How does an antibody hold a surface where greasy side chains lie among charged ones? This site on an anti-sigma factor antagonist from Planctomycetota mixes leucines with acidic residues across helices, loops and strands, so a binder must cover hydrocarbon while finding partners for polar groups.

Target: MPKRRRDVEFKEQKVGAVLVLRPEGPLKADSAEDLKNRMTQAMGESLGRCVLDASAIQFIDSRGLETLLEINEAVAQTGHLLKLCGANETVREVLDLTQLAAQFEQFPDVSSAVRSFL

Starting antibody Fv: VH: QVQLQESGPGLVKPSETLSLTCTVSGGSINRGRFSWVRQPPGKGLEWIGYITILDITRYNPSLKSRLTISVDMSKSQFSLTLSSATAADTAVYYCARNDGEENGGGMLYWGQGTLVTVSS VL: DIVMTQSPLSLPVTPGEPASISCRSSQSLVNSNGKNFLAWYLQKPGQSPQLLIYLASNRLSGVPDRFSGSGSGTDFTLKISRVEAEDVGVYYCMQNYRFPATFGQGTRLEIK

Predicted complex (target, then binder):
Amino acid sequence: MPKRRRDVEFKEQKVGAVLVLRPEGPLKADSAEDLKNRMTQAMGESLGRCVLDASAIQFIDSRGLETLLEINEAVAQTGHLLKLCGANETVREVLDLTQLAAQFEQFPDVSSAVRSFL
Amino acid sequence: QVQLQESGPGLVKPSETLSLTCTVSGGSINRGRFSWVRQPPGKGLEWIGYITILDITRYNPSLKSRLTISVDMSKSQFSLTLSSATAADTAVYYCARNDGEENGGGMLYWGQGTLVTVSS
Amino acid sequence: DIVMTQSPLSLPVTPGEPASISCRSSQSLVNSNGKNFLAWYLQKPGQSPQLLIYLASNRLSGVPDRFSGSGSGTDFTLKISRVEAEDVGVYYCMQNYRFPATFGQGTRLEIK
Repeated sequence: MPKRRRDVEFKEQKVGAVLVLRPEGPLKADSAEDLKNRMTQAMGESLGRCVLDASAIQFIDSRGLETLLEINEAVAQTGHLLKLCGANETVREVLDLTQLAAQFEQFPDVSSAVRSFL
Repeated sequence: QVQLQESGPGLVKPSETLSLTCTVSGGSINRGRFSWVRQPPGKGLEWIGYITILDITRYNPSLKSRLTISVDMSKSQFSLTLSSATAADTAVYYCARNDGEENGGGMLYWGQGTLVTVSS
Repeated sequence: DIVMTQSPLSLPVTPGEPASISCRSSQSLVNSNGKNFLAWYLQKPGQSPQLLIYLASNRLSGVPDRFSGSGSGTDFTLKISRVEAEDVGVYYCMQNYRFPATFGQGTRLEIK
């Protein structure tokens, strides 16, 4: 049976106790659901110490942004907030247009986001 | 100068749908996040939910099953519907516009409020 | 949900005297950058709520300097150094750090 879905590729790395997840490609309906599933697993594995590296996300649509909000709400249950780093100008513009930027903890790069846990 | 104004029926029968509209004037709504807040007579404030210009909504879990918020960019309006109204939904309803990260996402602009009574 | 608890719920004050309102959150409101997502609103009689203080301690432009906010984490305070008649109303703290946003019960400030 051929595979018909297009999964977003994820690069994962562990930096100490922190799991860093880097989706590669646009964040839209299908890729957003894949990201949510992977982030749920990562939160369990890392006890909530996760960083989302957005540096390889070219753009984000409304379903993608809604999914980030859902992930953020789920991460909060672990006593942490979703840490987002490396967002490009297009992604930052969407956060400004929707006035949702303050809902996320944002960092310029992975190292600063990882350091914010301790 | 940004202004918000609520409108809609002040009286709603039990089990019917409560419906309100907020009209935004004195500025563009091509950017923003828009909230509803209510206050039962003599009681405190309750956050209802918000909508963004990309139709992303977040609803207070206590109301989510009955709540719809929508935006109409061409009319500079956003709307609230709350199905299956009960007397507990009697309140002054406020619309508000959230401001950006500099102000911590607080609700800077508010309408004057409109009382909705749910009664036979 | 984060529960916001205000005290006192009723605050009679003699004009010209200071007032202090406490707000406690059931969970920390401070983020990794040290910002506290706590706002204070005043609802004057017959009016809509108005924002006074954002991020725990920043006065909104146009708010008199007799108002000040302080605190971090779970404990926050709004102070009025000299209460004036126009300060009468109900004061609410609100958090918008975690979904859903929640308000305190309100503190009714009255002139005695």

All structures and binding changes here are computed predictions, not experimental observations. Binder residues carry HC (heavy chain) or LC (light chain) and are numbered sequentially along each chain; unprefixed residues belong to the target. Each step mutates the current lead, initially the starting antibody.

Problem 1. Could HC Arg33 to Gln, LC Asn33 to Gln and LC Tyr97 to Phe boost affinity?

Solution. No, predicted binding stays about level, and the starting antibody remains the current lead. In CDR-L1, LC Gln33 reaches the Gln106 backbone and Phe107, which the shorter asparagine only grazes. In CDR-H1, HC Gln33 keeps a hydrogen bond to Gln99 but loses Leu100. LC Phe97, in CDR-L3, still meets Leu81. Gains and losses may cancel.

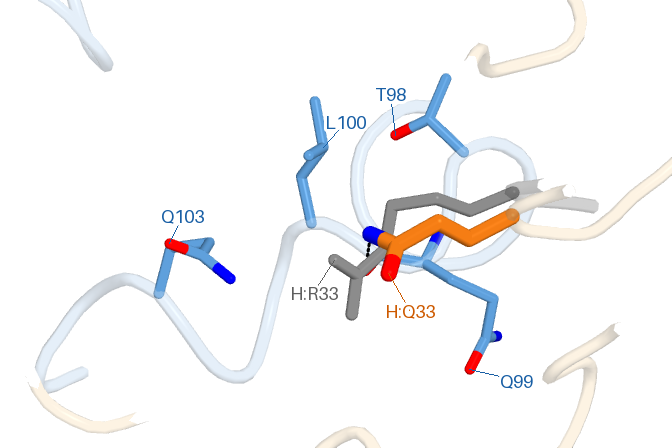
HC Arg33 to Gln, with the old side chain gray, the new one orange, and target residues including Gln99 and Leu100 blue. Only one of the repeated predictions is pictured each time, with dashes for its possible hydrogen bonds; the description keeps to bonds found in a majority of the models.

Problem 2. Describe how the variant with LC Asn33 to Gln, LC Phe37 to Tyr and LC Tyr97 to Phe binds compared with the current lead.

Solution. It is predicted to bind more tightly, and all three mutations carry forward. LC Gln33 and LC Phe97 repeat their step 1 contacts. In CDR-L1, where phenylalanine only brushes Ala102, LC Tyr37 offers that backbone a hydroxyl and rests against Leu81. This hydrogen bond plausibly helps, but keeping HC Arg33 also distinguishes this step from step 1.

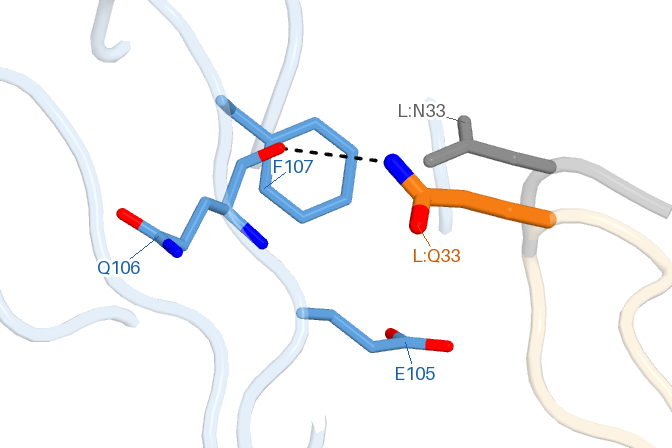
LC Asn33 to Gln beside Glu105, Gln106 and Phe107.

Problem 3. Is the antibody a worse binder after HC Glu101 to Tyr and LC Ser32 to Tyr?

Solution. Yes, it is predicted to bind worse, so neither is kept. LC Ser32, in CDR-L1, hydrogen-bonds to strand residues Lys83 and Glu105. Tyrosine trades these bonds for packing and a bond to the Gln106 backbone, while both its neighbors lose hydrogen bonds. That may outweigh the contacts HC Tyr101, in CDR-H3, adds with Gln99 and Ala102.

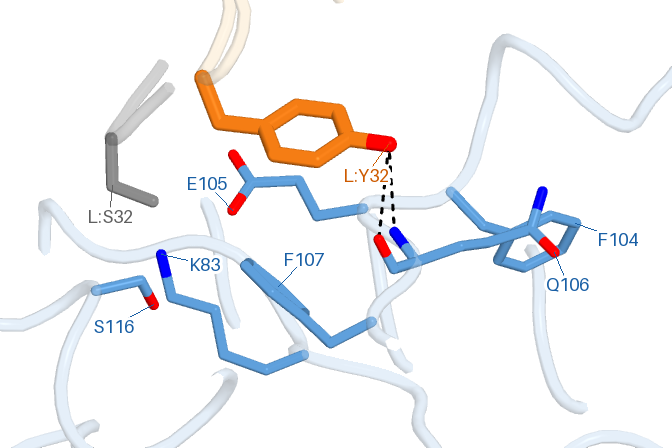
LC Ser32 to Tyr among Lys83, Glu105, Gln106 and Phe107.

Problem 4. Could LC Tyr37 to Ile and LC Phe99 to Glu strengthen binding?

Solution. No, predicted binding falls sharply, and the current lead stands. LC Ile37, shorter and lacking a hydroxyl, loses Leu81 and Ala102. In CDR-L3, LC Glu99 gives up the ring's packing against Glu73, whose like charge may repel it.

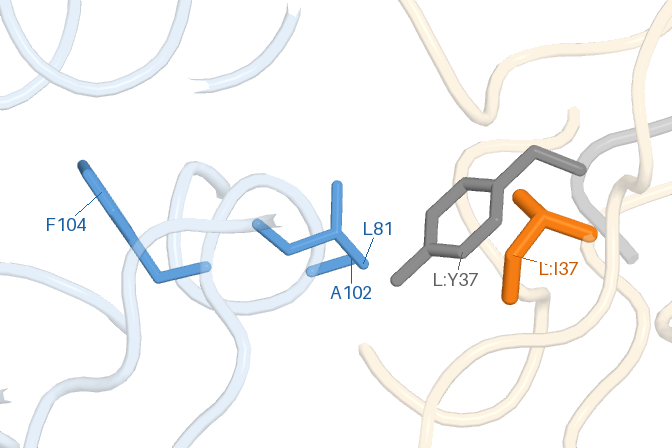
LC Tyr37 to Ile near Leu81 and Ala102.

Problem 5. How does binding compare after HC Gly32 to Asp, HC Asn98 to Pro and LC Asn31 to Thr?

Solution. Modelled binding is about the same, and none is adopted. HC Asp32 preserves the CDR-H1 backbone bond to Leu97, and HC Pro98 in CDR-H3 stays marginal. In CDR-L1, LC Thr31 still bonds to Glu105 and adds packing against Leu81, but LC Ser32 loses a bond to Glu105.

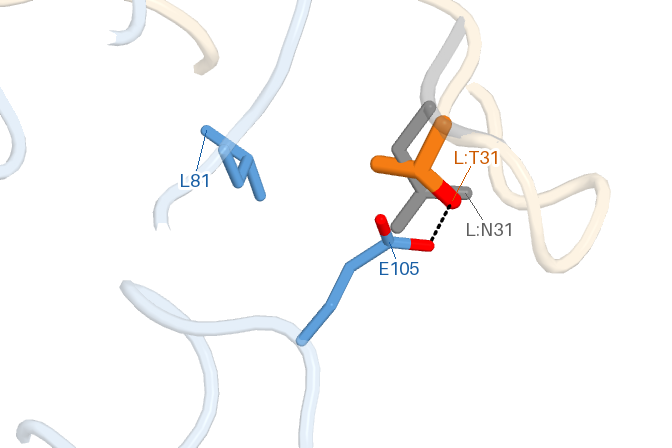
LC Asn31 to Thr beside Leu81 and Glu105.

Problem 6. Is binding weaker after LC Ser32 to Phe and LC Tyr37 to Asn?

Solution. Yes, it is predicted to be far weaker, and both are dropped. With no hydroxyl, LC Phe32 forfeits the side-chain bonds to Lys83 and Glu105, though it touches Phe107. LC Asn37 loses Leu81 and Ala102, as isoleucine does, suggesting that polarity cannot replace tyrosine's reach.

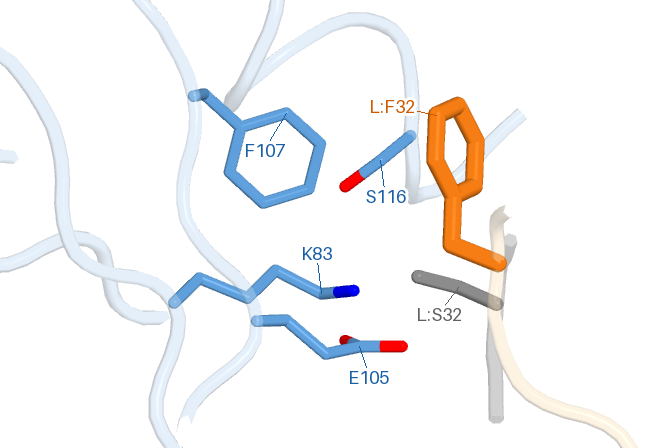
LC Ser32 to Phe among Lys83, Glu105, Phe107 and Ser116.

Problem 7. Could HC Thr52 to Ile, LC Asn31 to Tyr and LC Ser32 to Met raise affinity?

Solution. No, expected binding drops steeply, leaving the current lead in place. Beforehand, HC Thr52 in CDR-H2 lies against Thr98 and Leu100, and both LC residues bond to Glu105. Larger side chains may crowd these spots, but the variant cannot be placed reliably enough to tell.

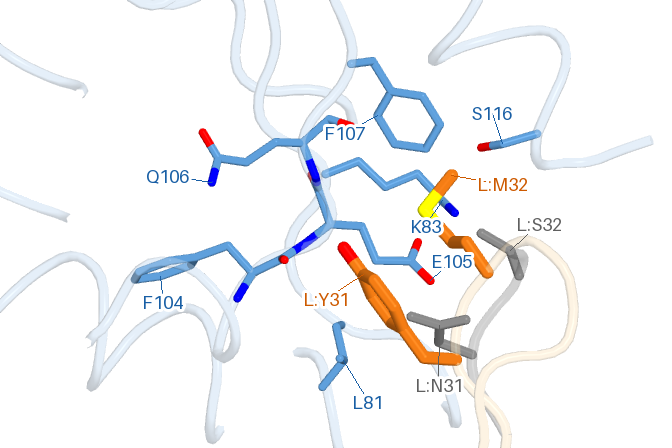
LC Asn31 to Tyr and LC Ser32 to Met, overlaid on the earlier pose near Lys83 and Glu105.

Problem 8. Describe binding after HC Arg33 to Leu, HC Thr52 to Val and LC Asn31 to Thr.

Solution. It is computed to be much weaker, so nothing carries forward. HC Leu33 only skims Leu100, where arginine packs, and HC Val52 loses Thr98. Nearby, HC Tyr50 leaves Leu100 and HC Arg31 loses its salt bridge to Asp96. Since LC Thr31 still holds Glu105, the HC mutations seem the likelier cause.

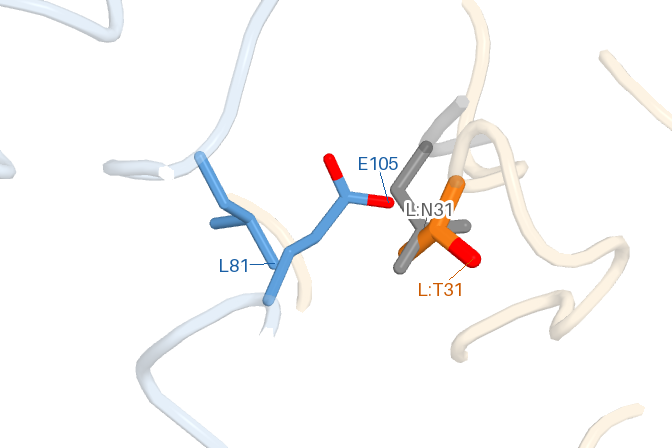
LC Asn31 to Thr with Leu81 and Glu105.

Problem 9. Is the antibody a poorer binder after HC Arg58 to Tyr and LC Ser32 to Thr?

Solution. Yes, far poorer by prediction, and both are discarded. HC Arg58, in CDR-H2, lies along Leu69 and pairs with Glu73 on an acidic helix; neutral tyrosine finds no lasting contact. LC Thr32 bonds to Glu105 but loses Lys83 and Ser116, so even one extra methyl may fit badly.

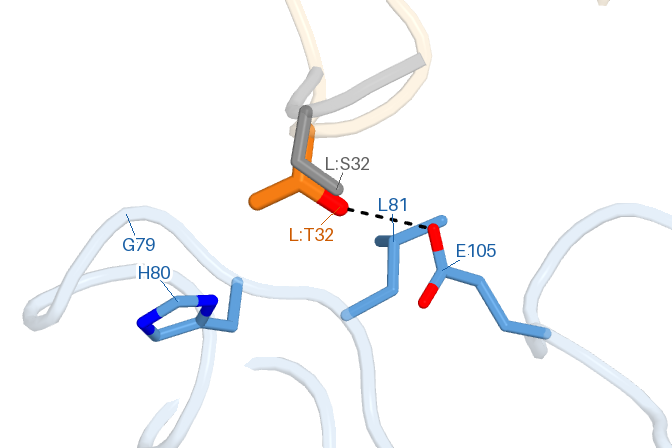
LC Ser32 to Thr near Leu81 and Glu105, with the old binder laid onto the new pose.

Problem 10. Could HC Gly32 to Ser, HC Thr57 to Lys and LC Phe97 to Tyr boost binding?

Solution. No, predicted binding is greatly reduced, and the current lead stays. HC Ser32 loses the backbone bond to Leu97, although aspartate keeps it in step 5, so glycine is not strictly required. HC Lys57 in CDR-H2 gains only a glancing contact with Glu66, and LC Tyr97 retains Leu81. With LC Asn31 also losing Glu105, no single cause is clear.

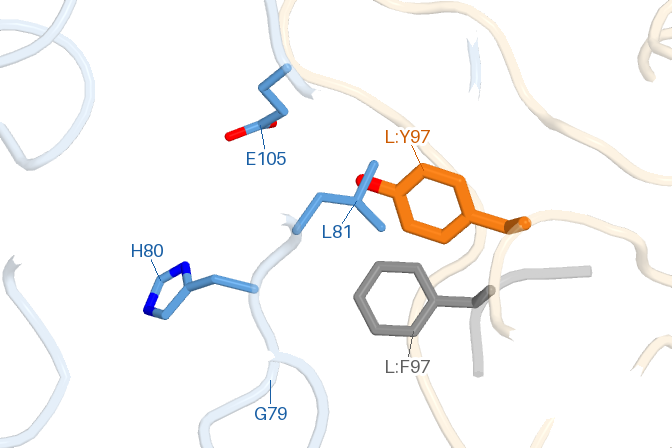
LC Phe97 to Tyr beside Gly79, His80 and Leu81.

Problem 11. How does the variant with HC Arg31 to Tyr, HC Gly32 to Met and HC Ile56 to Asn compare?

Solution. It is predicted to bind far more weakly and is set aside. The mutations remove the CDR-H1 charge that pairs with Asp96, enlarge the residue bonded to Leu97, and make the CDR-H2 contact with Leu65 polar. Any could matter, as the resulting arrangement is uncertain.

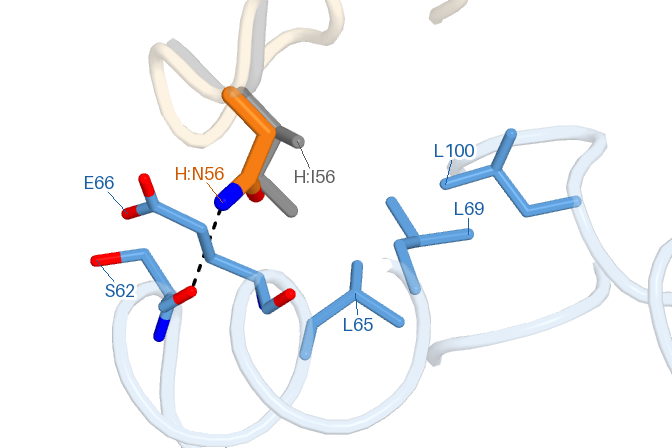
HC Ile56 to Asn near Ser62, Leu65 and Glu66.

Problem 12. Is binding worse after HC Arg58 to Asn and HC Glu101 to Phe?

Solution. Yes, modelled binding is much worse, and neither is retained. No dependable structure emerges to show how phenylalanine replaces glutamate against Ala101. Short, neutral asparagine cannot form the Glu73 salt bridge, a plausible cost shared with step 9.

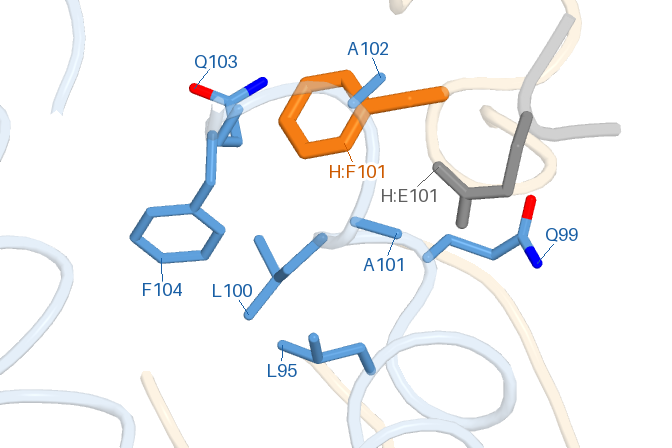
HC Glu101 to Phe, overlaid on the earlier pose near Gln99, Ala101 and Ala102.

Problem 13. Could HC Ile56 to Gly, HC Gly100 to Ser and LC Phe97 to Leu improve affinity?

Solution. No, predicted affinity falls a long way, and the current lead holds. Glycine removes the side chain covering Leu65 and Glu66, serine may disturb the CDR-H3 backbone bond to Gln99, and leucine replaces the ring against Leu81. The variant's placement is too uncertain to test these explanations.

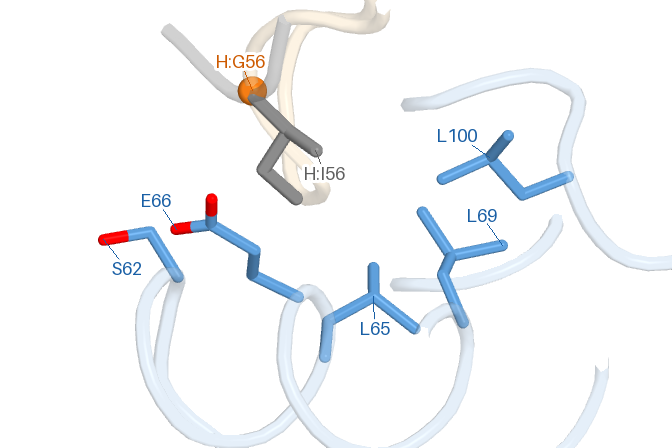
HC Ile56 to Gly, overlaid on the earlier pose near Leu65 and Glu66.

Problem 14. Describe how the antibody binds after LC Asn31 to Thr and LC Phe99 to Tyr.

Solution. It is predicted to bind more tightly and becomes the current lead. With both hydroxyl and methyl, LC Thr31 keeps the Glu105 bond and adds Leu81, while LC Tyr99 keeps a ring against Glu73. LC Ser32 swaps one Glu105 bond for the Ser116 backbone, and LC Phe97 gains His80. These gains also appear in the level step 5, so contacts alone cannot assign credit.

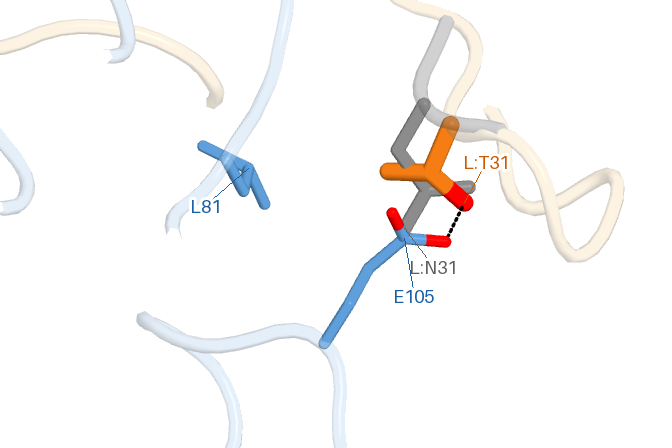
LC Asn31 to Thr next to Leu81 and Glu105.

Problem 15. Is the antibody a worse binder after LC Ser32 to His and LC Phe97 to Ala?

Solution. Yes, it is expected to bind far worse, and neither is kept. LC His32 touches Ser116 but makes none of serine's hydrogen bonds. LC Ala97 is too small to cover the loop from Gly79 to Leu81, and LC Thr31 and LC Tyr37 lose Leu81 too. Both mutations plausibly contribute.

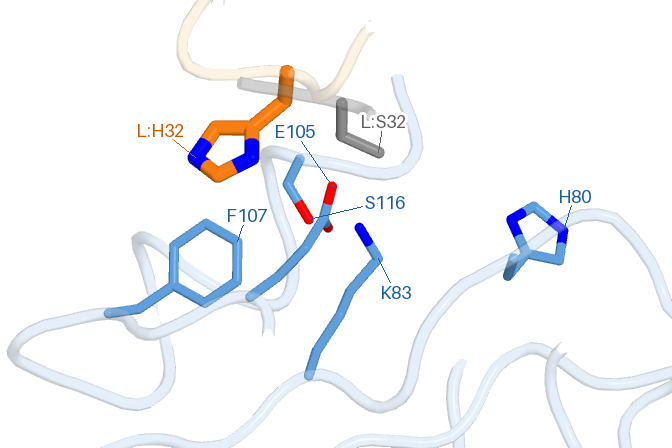
LC Ser32 to His among Lys83, Glu105 and Ser116.

The best design comes from step 14 and is predicted to bind far better than the start. Its HC is unchanged, and it carries LC Thr31, LC Gln33, LC Tyr37, LC Phe97 and LC Tyr99.

Final antibody: VH: QVQLQESGPGLVKPSETLSLTCTVSGGSINRGRFSWVRQPPGKGLEWIGYITILDITRYNPSLKSRLTISVDMSKSQFSLTLSSATAADTAVYYCARNDGEENGGGMLYWGQGTLVTVSS VL: DIVMTQSPLSLPVTPGEPASISCRSSQSLVTSQGKNYLAWYLQKPGQSPQLLIYLASNRLSGVPDRFSGSGSGTDFTLKISRVEAEDVGVYYCMQNFRYPATFGQGTRLEIK

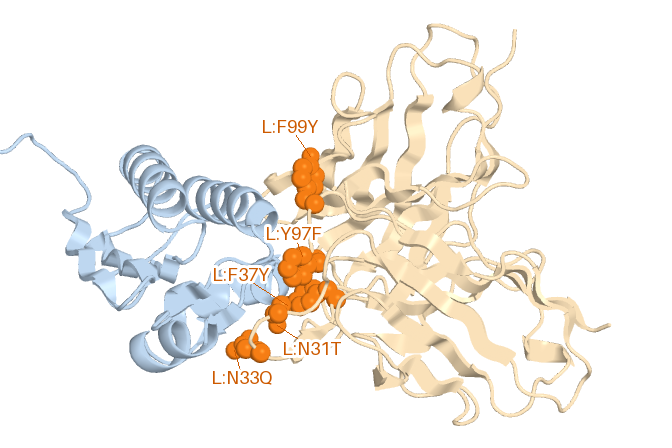
The final complex, with the target pale blue, the binder pale orange and side chains that differ from the start as orange spheres.

Because mutations always come in groups here, preferences at single positions are inferences. Along the helices, the predictions favor positive charges at HC Arg31 and HC Arg58, facing Asp96, Glu66 and Glu73. They also favor preserving the packing of HC Tyr50, HC Thr52, HC Ile53, HC Leu54 and HC Ile56 over Thr98 and the leucines, and the backbone bonds from HC Gly32 and HC Gly100.

At the strands, they favor small hydroxyl residues at LC Thr31 and LC Ser32, and a long amide at LC Gln33. Rings suit LC Tyr37 and LC Phe97 around Leu81, and LC Tyr99 against Glu73. They argue against replacing LC Ser32 with anything larger, neutralizing HC Arg58, stripping hydrocarbon from HC Ile56, or exchanging those LC rings for smaller side chains.